# Side-chain changes in a minibinder against a bacterial redox protein

The target is a bacterial C_GCAxxG_C_C family redox protein.

Target sequence: METREVEQRAQALFESGLNCAEAVLTAVLAGQGVMDCAEATRLGTAFGAGVGRSKEELCGALSGGLIALGYLQGRDRGSVQWDGLASLAAGVRNRFKALHGCTSCSALLARLGPQEDMDKCVALSAVTAGLFHEALRNPDSVKAPSVACGCTVRPAGQATTGSCCG

Starting minibinder sequence: NKLLQSIEAARRQFAGLKSLDAAAKVKSEEDRREAERMRREIERAYRLAMNAESEEEYYRYKREFRRLRKAFYRFAVR

Backbone model:
Amino acid sequence: METREVEQRAQALFESGLNCAEAVLTAVLAGQGVMDCAEATRLGTAFGAGVGRSKEELCGALSGGLIALGYLQGRDRGSVQWDGLASLAAGVRNRFKALHGCTSCSALLARLGPQEDMDKCVALSAVTAGLFHEALRNPDSVKAPSVACGCTVRPAGQATTGSCCG
Amino acid sequence: NKLLQSIEAARRQFAGLKSLDAAAKVKSEEDRREAERMRREIERAYRLAMNAESEEEYYRYKREFRRLRKAFYRFAVR
Repeated sequence: METREVEQRAQALFESGLNCAEAVLTAVLAGQGVMDCAEATRLGTAFGAGVGRSKEELCGALSGGLIALGYLQGRDRGSVQWDGLASLAAGVRNRFKALHGCTSCSALLARLGPQEDMDKCVALSAVTAGLFHEALRNPDSVKAPSVACGCTVRPAGQATTGSCCG
Repeated sequence: NKLLQSIEAARRQFAGLKSLDAAAKVKSEEDRREAERMRREIERAYRLAMNAESEEEYYRYKREFRRLRKAFYRFAVR
């Protein structure tokens, strides 16, 4: 499926009554040939409008796409390596932040300004579904150079931290 | 101006219907005919809103436009 079709599907799903997380999740899965995924769509519901409409946490469009990545490439046991998925997820998140300046729902709403019928959030959700679709098609386009963990050495004087990477 | 924001949003939303229709998954001639019927109803409500003589009349047709658009998107994604 072409990226534009995934974007248009996310728009249609949102306009049909789904929330941003549900719409992006469902559209990204459809772009990979996963259709009739009502059980997967339900996984997005709680993330609508920045986690349960709180508007304080991660943008629902981003959350929905991340759930789609997990559905498509997730692991079910701790012994399986997930470095590729981690790099993909972080890459899309970084691309999203580069495009929009932030990842939180409240900050995005503030930057978008007034809107009618959620039209700006609909457009944002469509673009975000496209980002996930392109990342799934061409992972190297968004993956950052691999670092064994995402942690960097803290400045001297901070509390000792252990490695956060698996 | 709130009224102007509503009008601009409606124009984008109406233009977006044409784009979605071009990419819509039309499976049969029956689906194509139903989509055309729904689009004609949406366009009628849109034109009535754009040609409204008062703000009250505008919002009355704008609500109909929104309702019909929602039904169309539900049809399109089913």

All structures and binding outcomes here come from computational prediction, and none has been measured.

## K70R and V77E

The candidate carrying K70R and V77E is predicted to bind far more weakly than the parent sequence, here the starting design. On binder helix 3, Val77 rests against target Ala12 and Leu13, while Lys70 only grazes target Glu15 and Ser16. The candidate has no reliable placement on the target. A carboxylate on that nonpolar patch is the likelier problem, though the two changes cannot be separated.

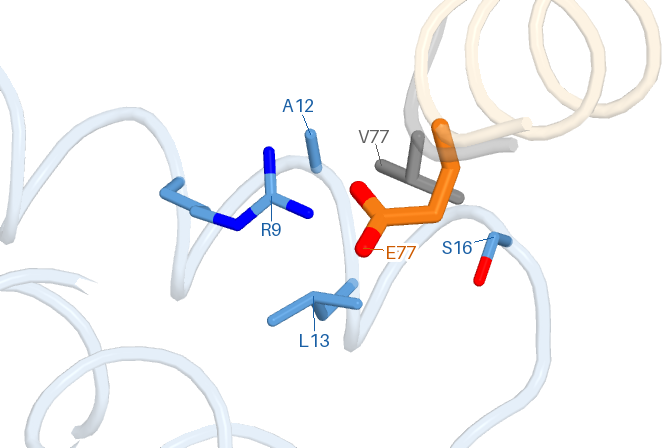
V77E overlaid on the parent pose near target Ala12 and Leu13, with the old side chain gray, the new one orange and target residues blue. Dashes in these pictures mark polar contacts in a single prediction; only those that persist from model to model count as bonds in the text.

## R12M and Y73N

Together, R12M and Y73N are predicted to diminish binding sharply. Binder Arg12, on helix 1, forms a salt bridge with target Asp119. Binder Tyr73, on helix 3, hydrogen-bonds to target Gln11 and lies across Ala12, Glu15 and Ser16. Methionine lacks the charge and asparagine the broad ring, so either loss could explain why no convincing complex forms.

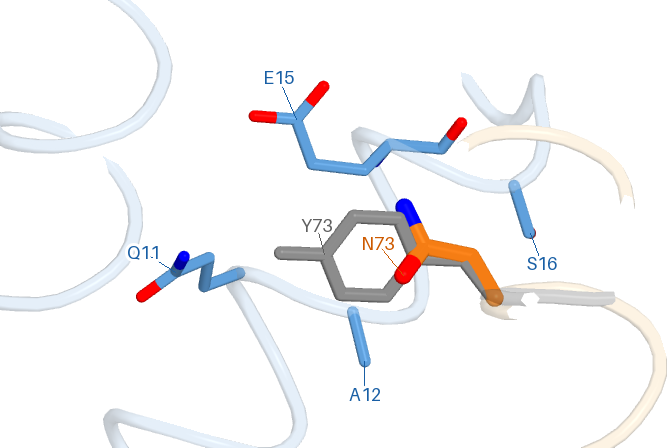
Y73N overlaid on the parent pose, with target Gln11, Ala12, Glu15 and Ser16.

## Y73L

Y73L alone gives a poorer predicted binder, whose docking is uncertain. Leucine is still hydrophobic, but it cannot reproduce tyrosine's hydrogen bond to target Gln11 or its flat face against the target helix. Hydrophobicity alone seems insufficient here.

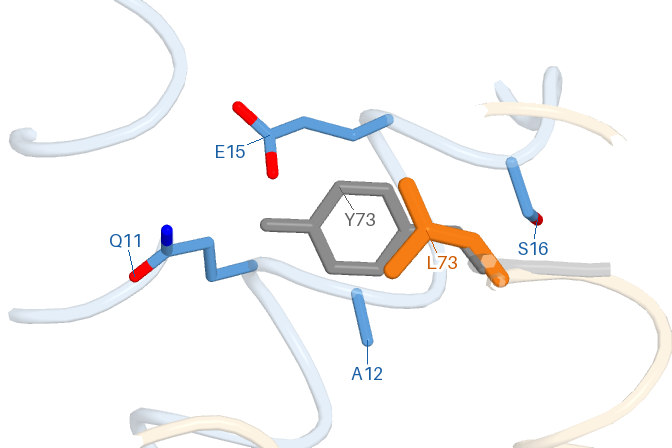
Y73L beside target Gln11, Ala12, Glu15 and Ser16.

## S6Y and A9H

With S6Y and A9H, the candidate is a much poorer predicted binder. Both helix 1 positions face Glu116 in a target loop, which binder Ala9 sits against and Ser6 just brushes. Larger rings may crowd this loop, but without a dependable complex neither change can be singled out.

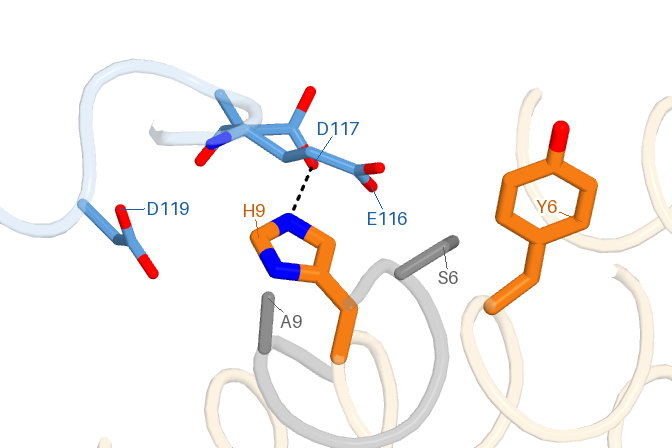
S6Y and A9H near target Glu116, Asp117 and Asp119.

## V77Y

V77Y is predicted to diminish binding greatly. Valine's compact contact with target Ala12 and Leu13 gives way to an uncertain docking. Since the candidate with glutamate here also fares badly, the site probably prefers a side chain that is both small and nonpolar. The starting design remains the parent sequence.

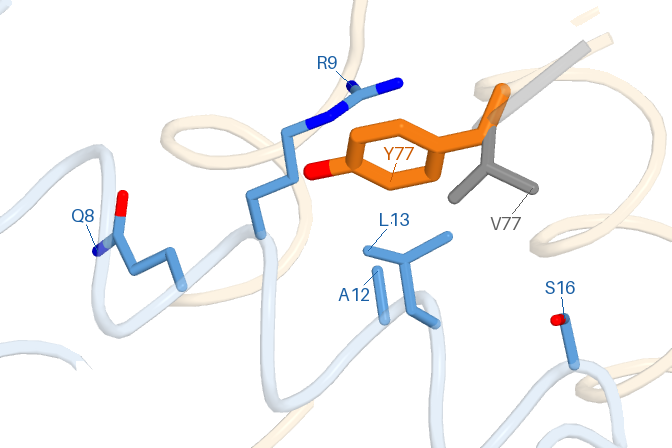
V77Y overlaid on the parent pose, with target Gln8, Arg9, Ala12, Leu13 and Ser16.

## G16L

G16L is predicted to boost binding. Binder Gly16, in helix 1, makes no consistent contact, whereas leucine reaches target Gln11. It plausibly fills a gap, and it also favors a helix more than glycine does. Elsewhere, binder Gln13 trades its hydrogen bond to target Asp117 for contact with Asp119, and binder Gln5 and Val77 pick up target Pro114 and Ser16, respectively. G16L joins the parent sequence.

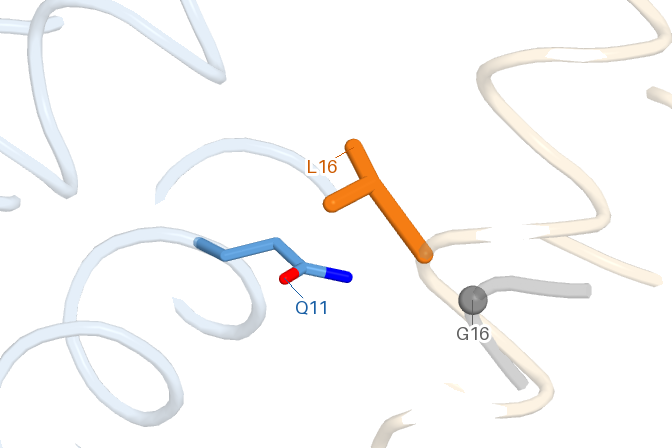
G16L next to target Gln11.

## D21N

The D21N candidate is predicted to bind much more weakly, and has no well-defined docking. Binder Asp21 lies in a loop and hydrogen-bonds to target Gln8 through its backbone. Asparagine could do the same, so the contact does not explain the result. Perhaps the carboxylate helps shape the loop.

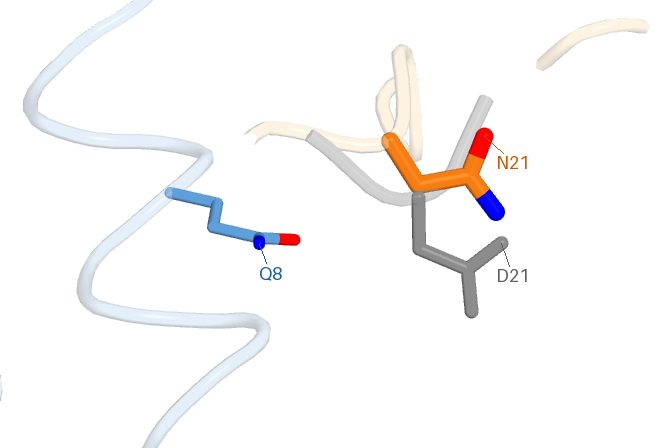
D21N overlaid on the parent pose beside target Gln8.

## R74P

R74P makes a far poorer predicted binder. Binder Arg74 leans on target Ser16 in the parent sequence, and the candidate cannot be placed reliably. Proline lacks the amide hydrogen a helix needs, so it probably distorts helix 3 beside binder Tyr73 and Val77.

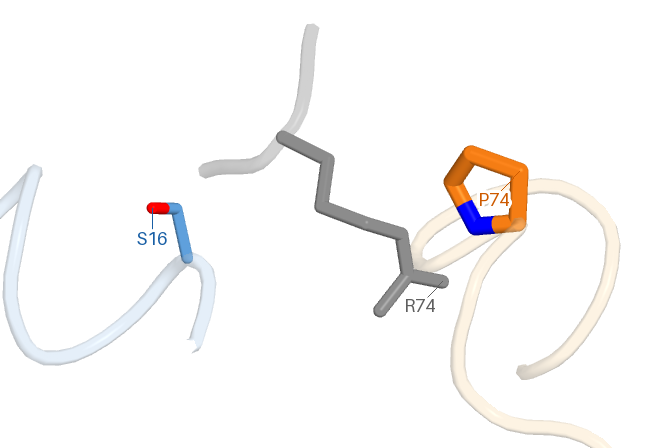
R74P overlaid on the parent pose beside target Ser16.

## K25F

K25F is predicted to boost binding substantially. Binder Lys25, in the loop, has no persistent partner, but phenylalanine settles against target Gln8, Arg9 and Ala12. The ring likely covers the alanine methyl group and the aliphatic parts of the longer side chains. Removing a positive charge near target Arg9 may also help. The parent sequence now carries G16L and K25F.

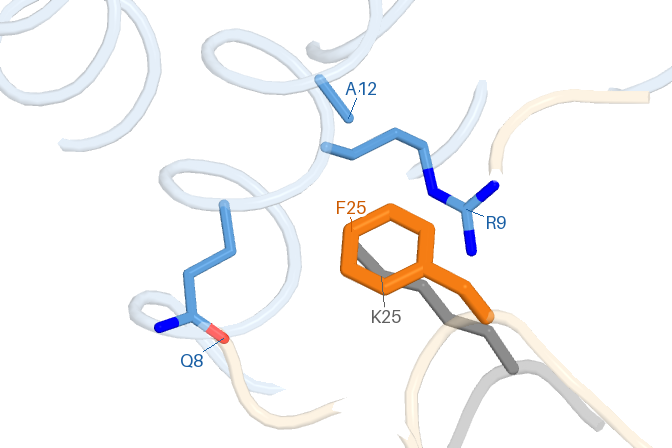
K25F with target Gln8, Arg9 and Ala12.

## R69Y and R74Q

Combining R69Y with R74Q gives a candidate predicted to bind far more weakly. Binder Arg69, on helix 3, forms salt bridges with target Glu15 and Asp117, while binder Arg74 touches target Ser16. No trustworthy complex emerges. Losing the charge between the two carboxylates is a reasonable explanation, although R74Q may contribute.

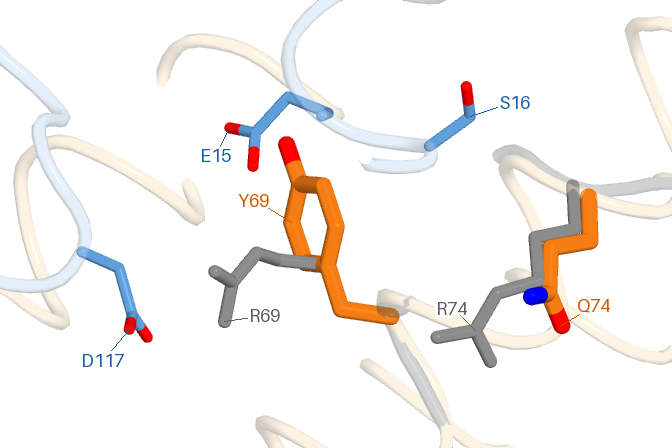
R69Y and R74Q overlaid on the parent pose, with target Glu15, Ser16 and Asp117.

## Q5M and F25Y

The pair Q5M and F25Y is predicted to diminish binding severely. Binder Met5 loses glutamine's contact with target Pro114, and Tyr25 only skims target Arg9, where phenylalanine also covers Gln8 and Ala12. The binder shifts, and its Gln13 loses a hydrogen bond to the backbone of target Glu116. The added hydroxyl may be hard to accommodate, but its effect is not isolated.

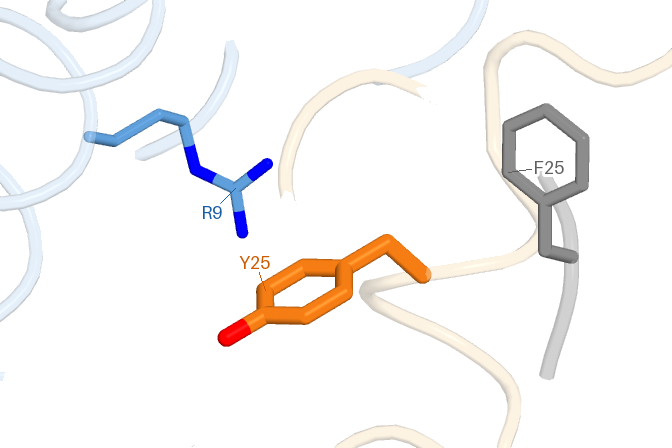
F25Y near target Arg9, with the parent binder overlaid on the new pose.

## Y73R

Y73R yields a much poorer predicted binder. Arginine gains a salt bridge to target Glu15 but gives up tyrosine's contacts with Gln11, Ala12 and Ser16. Backbone hydrogen bonds from binder Ser19 to target Arg4 and from binder Asp21 to target Gln8 also disappear. As with leucine, the replacement seems unable to match a ring that both covers the surface and hydrogen-bonds.

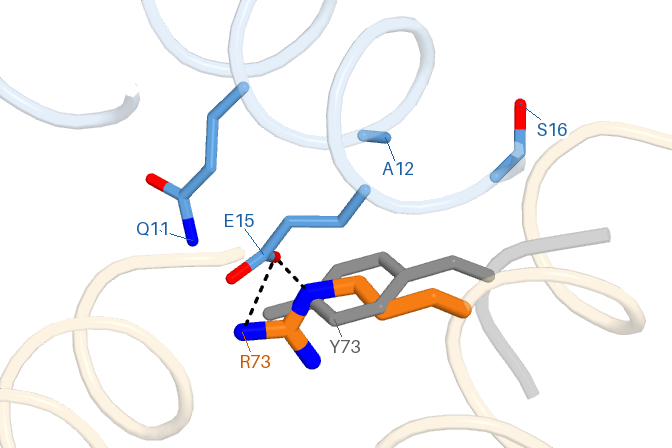
Y73R among target Gln11, Ala12, Glu15 and Ser16.

## R69H

With R69H, the binder is predicted to bind far more weakly. Histidine still touches target Glu15, but the salt bridges to Glu15 and Asp117 are gone, and contacts along binder helix 1 rearrange. Being shorter and mostly neutral, histidine presumably cannot link the acidic groups, which fits the earlier candidate containing R69Y.

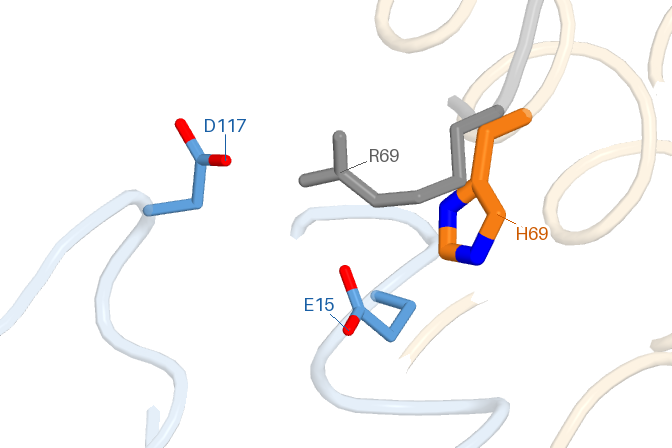
R69H with target Glu15 and Asp117.

## R66L

R66L is predicted to diminish binding steeply. On helix 3, leucine keeps contact with target Asp117 but loses arginine's salt bridge. Binder Lys62 switches from target Glu116 to Asp117, as does the hydrogen bond from binder Gln13, apparently without compensating. The parent sequence still carries only G16L and K25F.

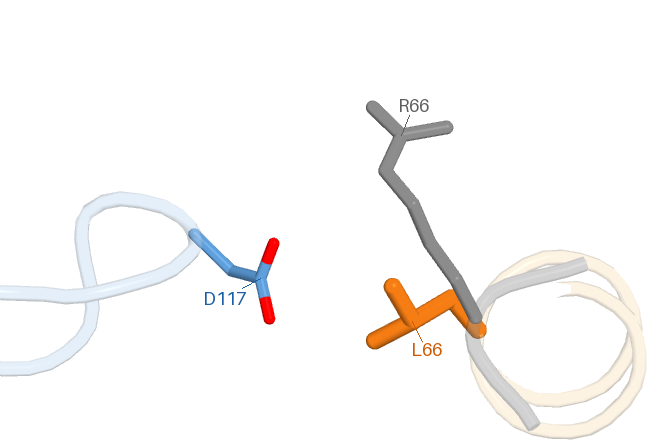
R66L beside target Asp117.

## S19A and L20F

The candidate with S19A and L20F is predicted to bind more tightly. At the end of binder helix 1, Ala19 keeps serine's backbone hydrogen bonds to target Arg4 and Gln8. In the loop, Phe20 retains leucine's contact with target Gln8 and extends to Ala12, which binder Phe25 relinquishes. The ring may cover this surface better, and alanine may steady the helix, but neither is tested alone. Both are carried forward.

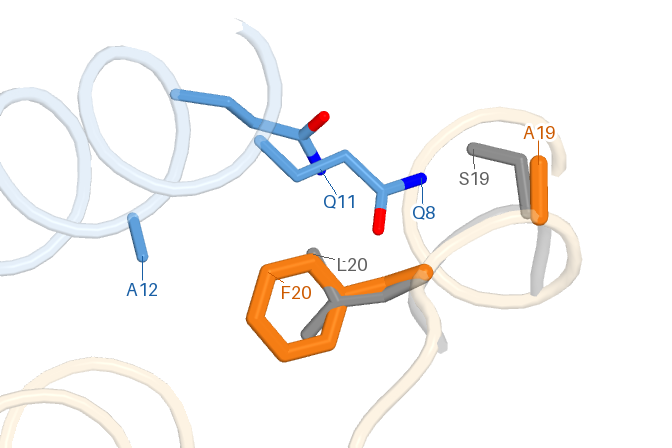
S19A and L20F with target Gln8, Gln11 and Ala12.

## G16L, S19A, L20F and K25F together

The best design of the series carries these four changes and is a far better predicted binder than the start.

Final sequence: NKLLQSIEAARRQFALLKAFDAAAFVKSEEDRREAERMRREIERAYRLAMNAESEEEYYRYKREFRRLRKAFYRFAVR

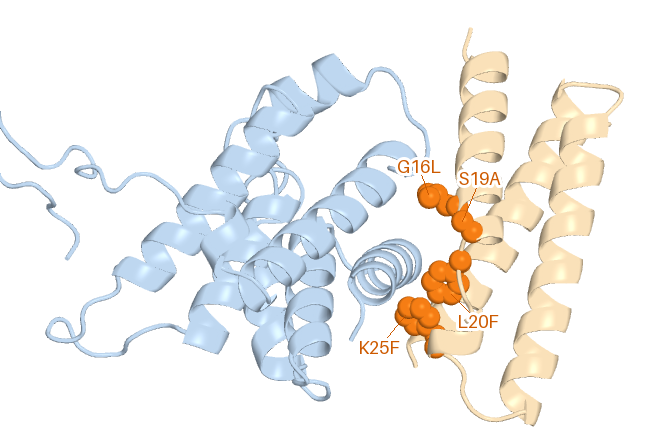
The whole final complex, with the target pale blue, the binder pale orange and side chains that differ from the start as orange spheres.

Along the target helix from Gln8 to Ser16, the predictions favor closely fitted nonpolar and aromatic side chains: binder Leu16, Phe20 (tested with Ala19), Phe25, the hydrogen-bonding Tyr73 and a compact Val77. Opposite target Glu15 and Asp117, they favor long, positive side chains, especially binder Arg66 and Arg69. Binder Arg12, Lys62 and Lys70 also form salt bridges, though their individual importance is untested.

The predictions argue against removing the charge at binder position 66 or 69, replacing Tyr73, enlarging Val77, putting proline at 74 or exchanging Asp21 for asparagine. Bulk at binder positions 6 and 9, tyrosine at 25 and glutamate at 77 also look unfavorable, although that evidence comes only from paired changes.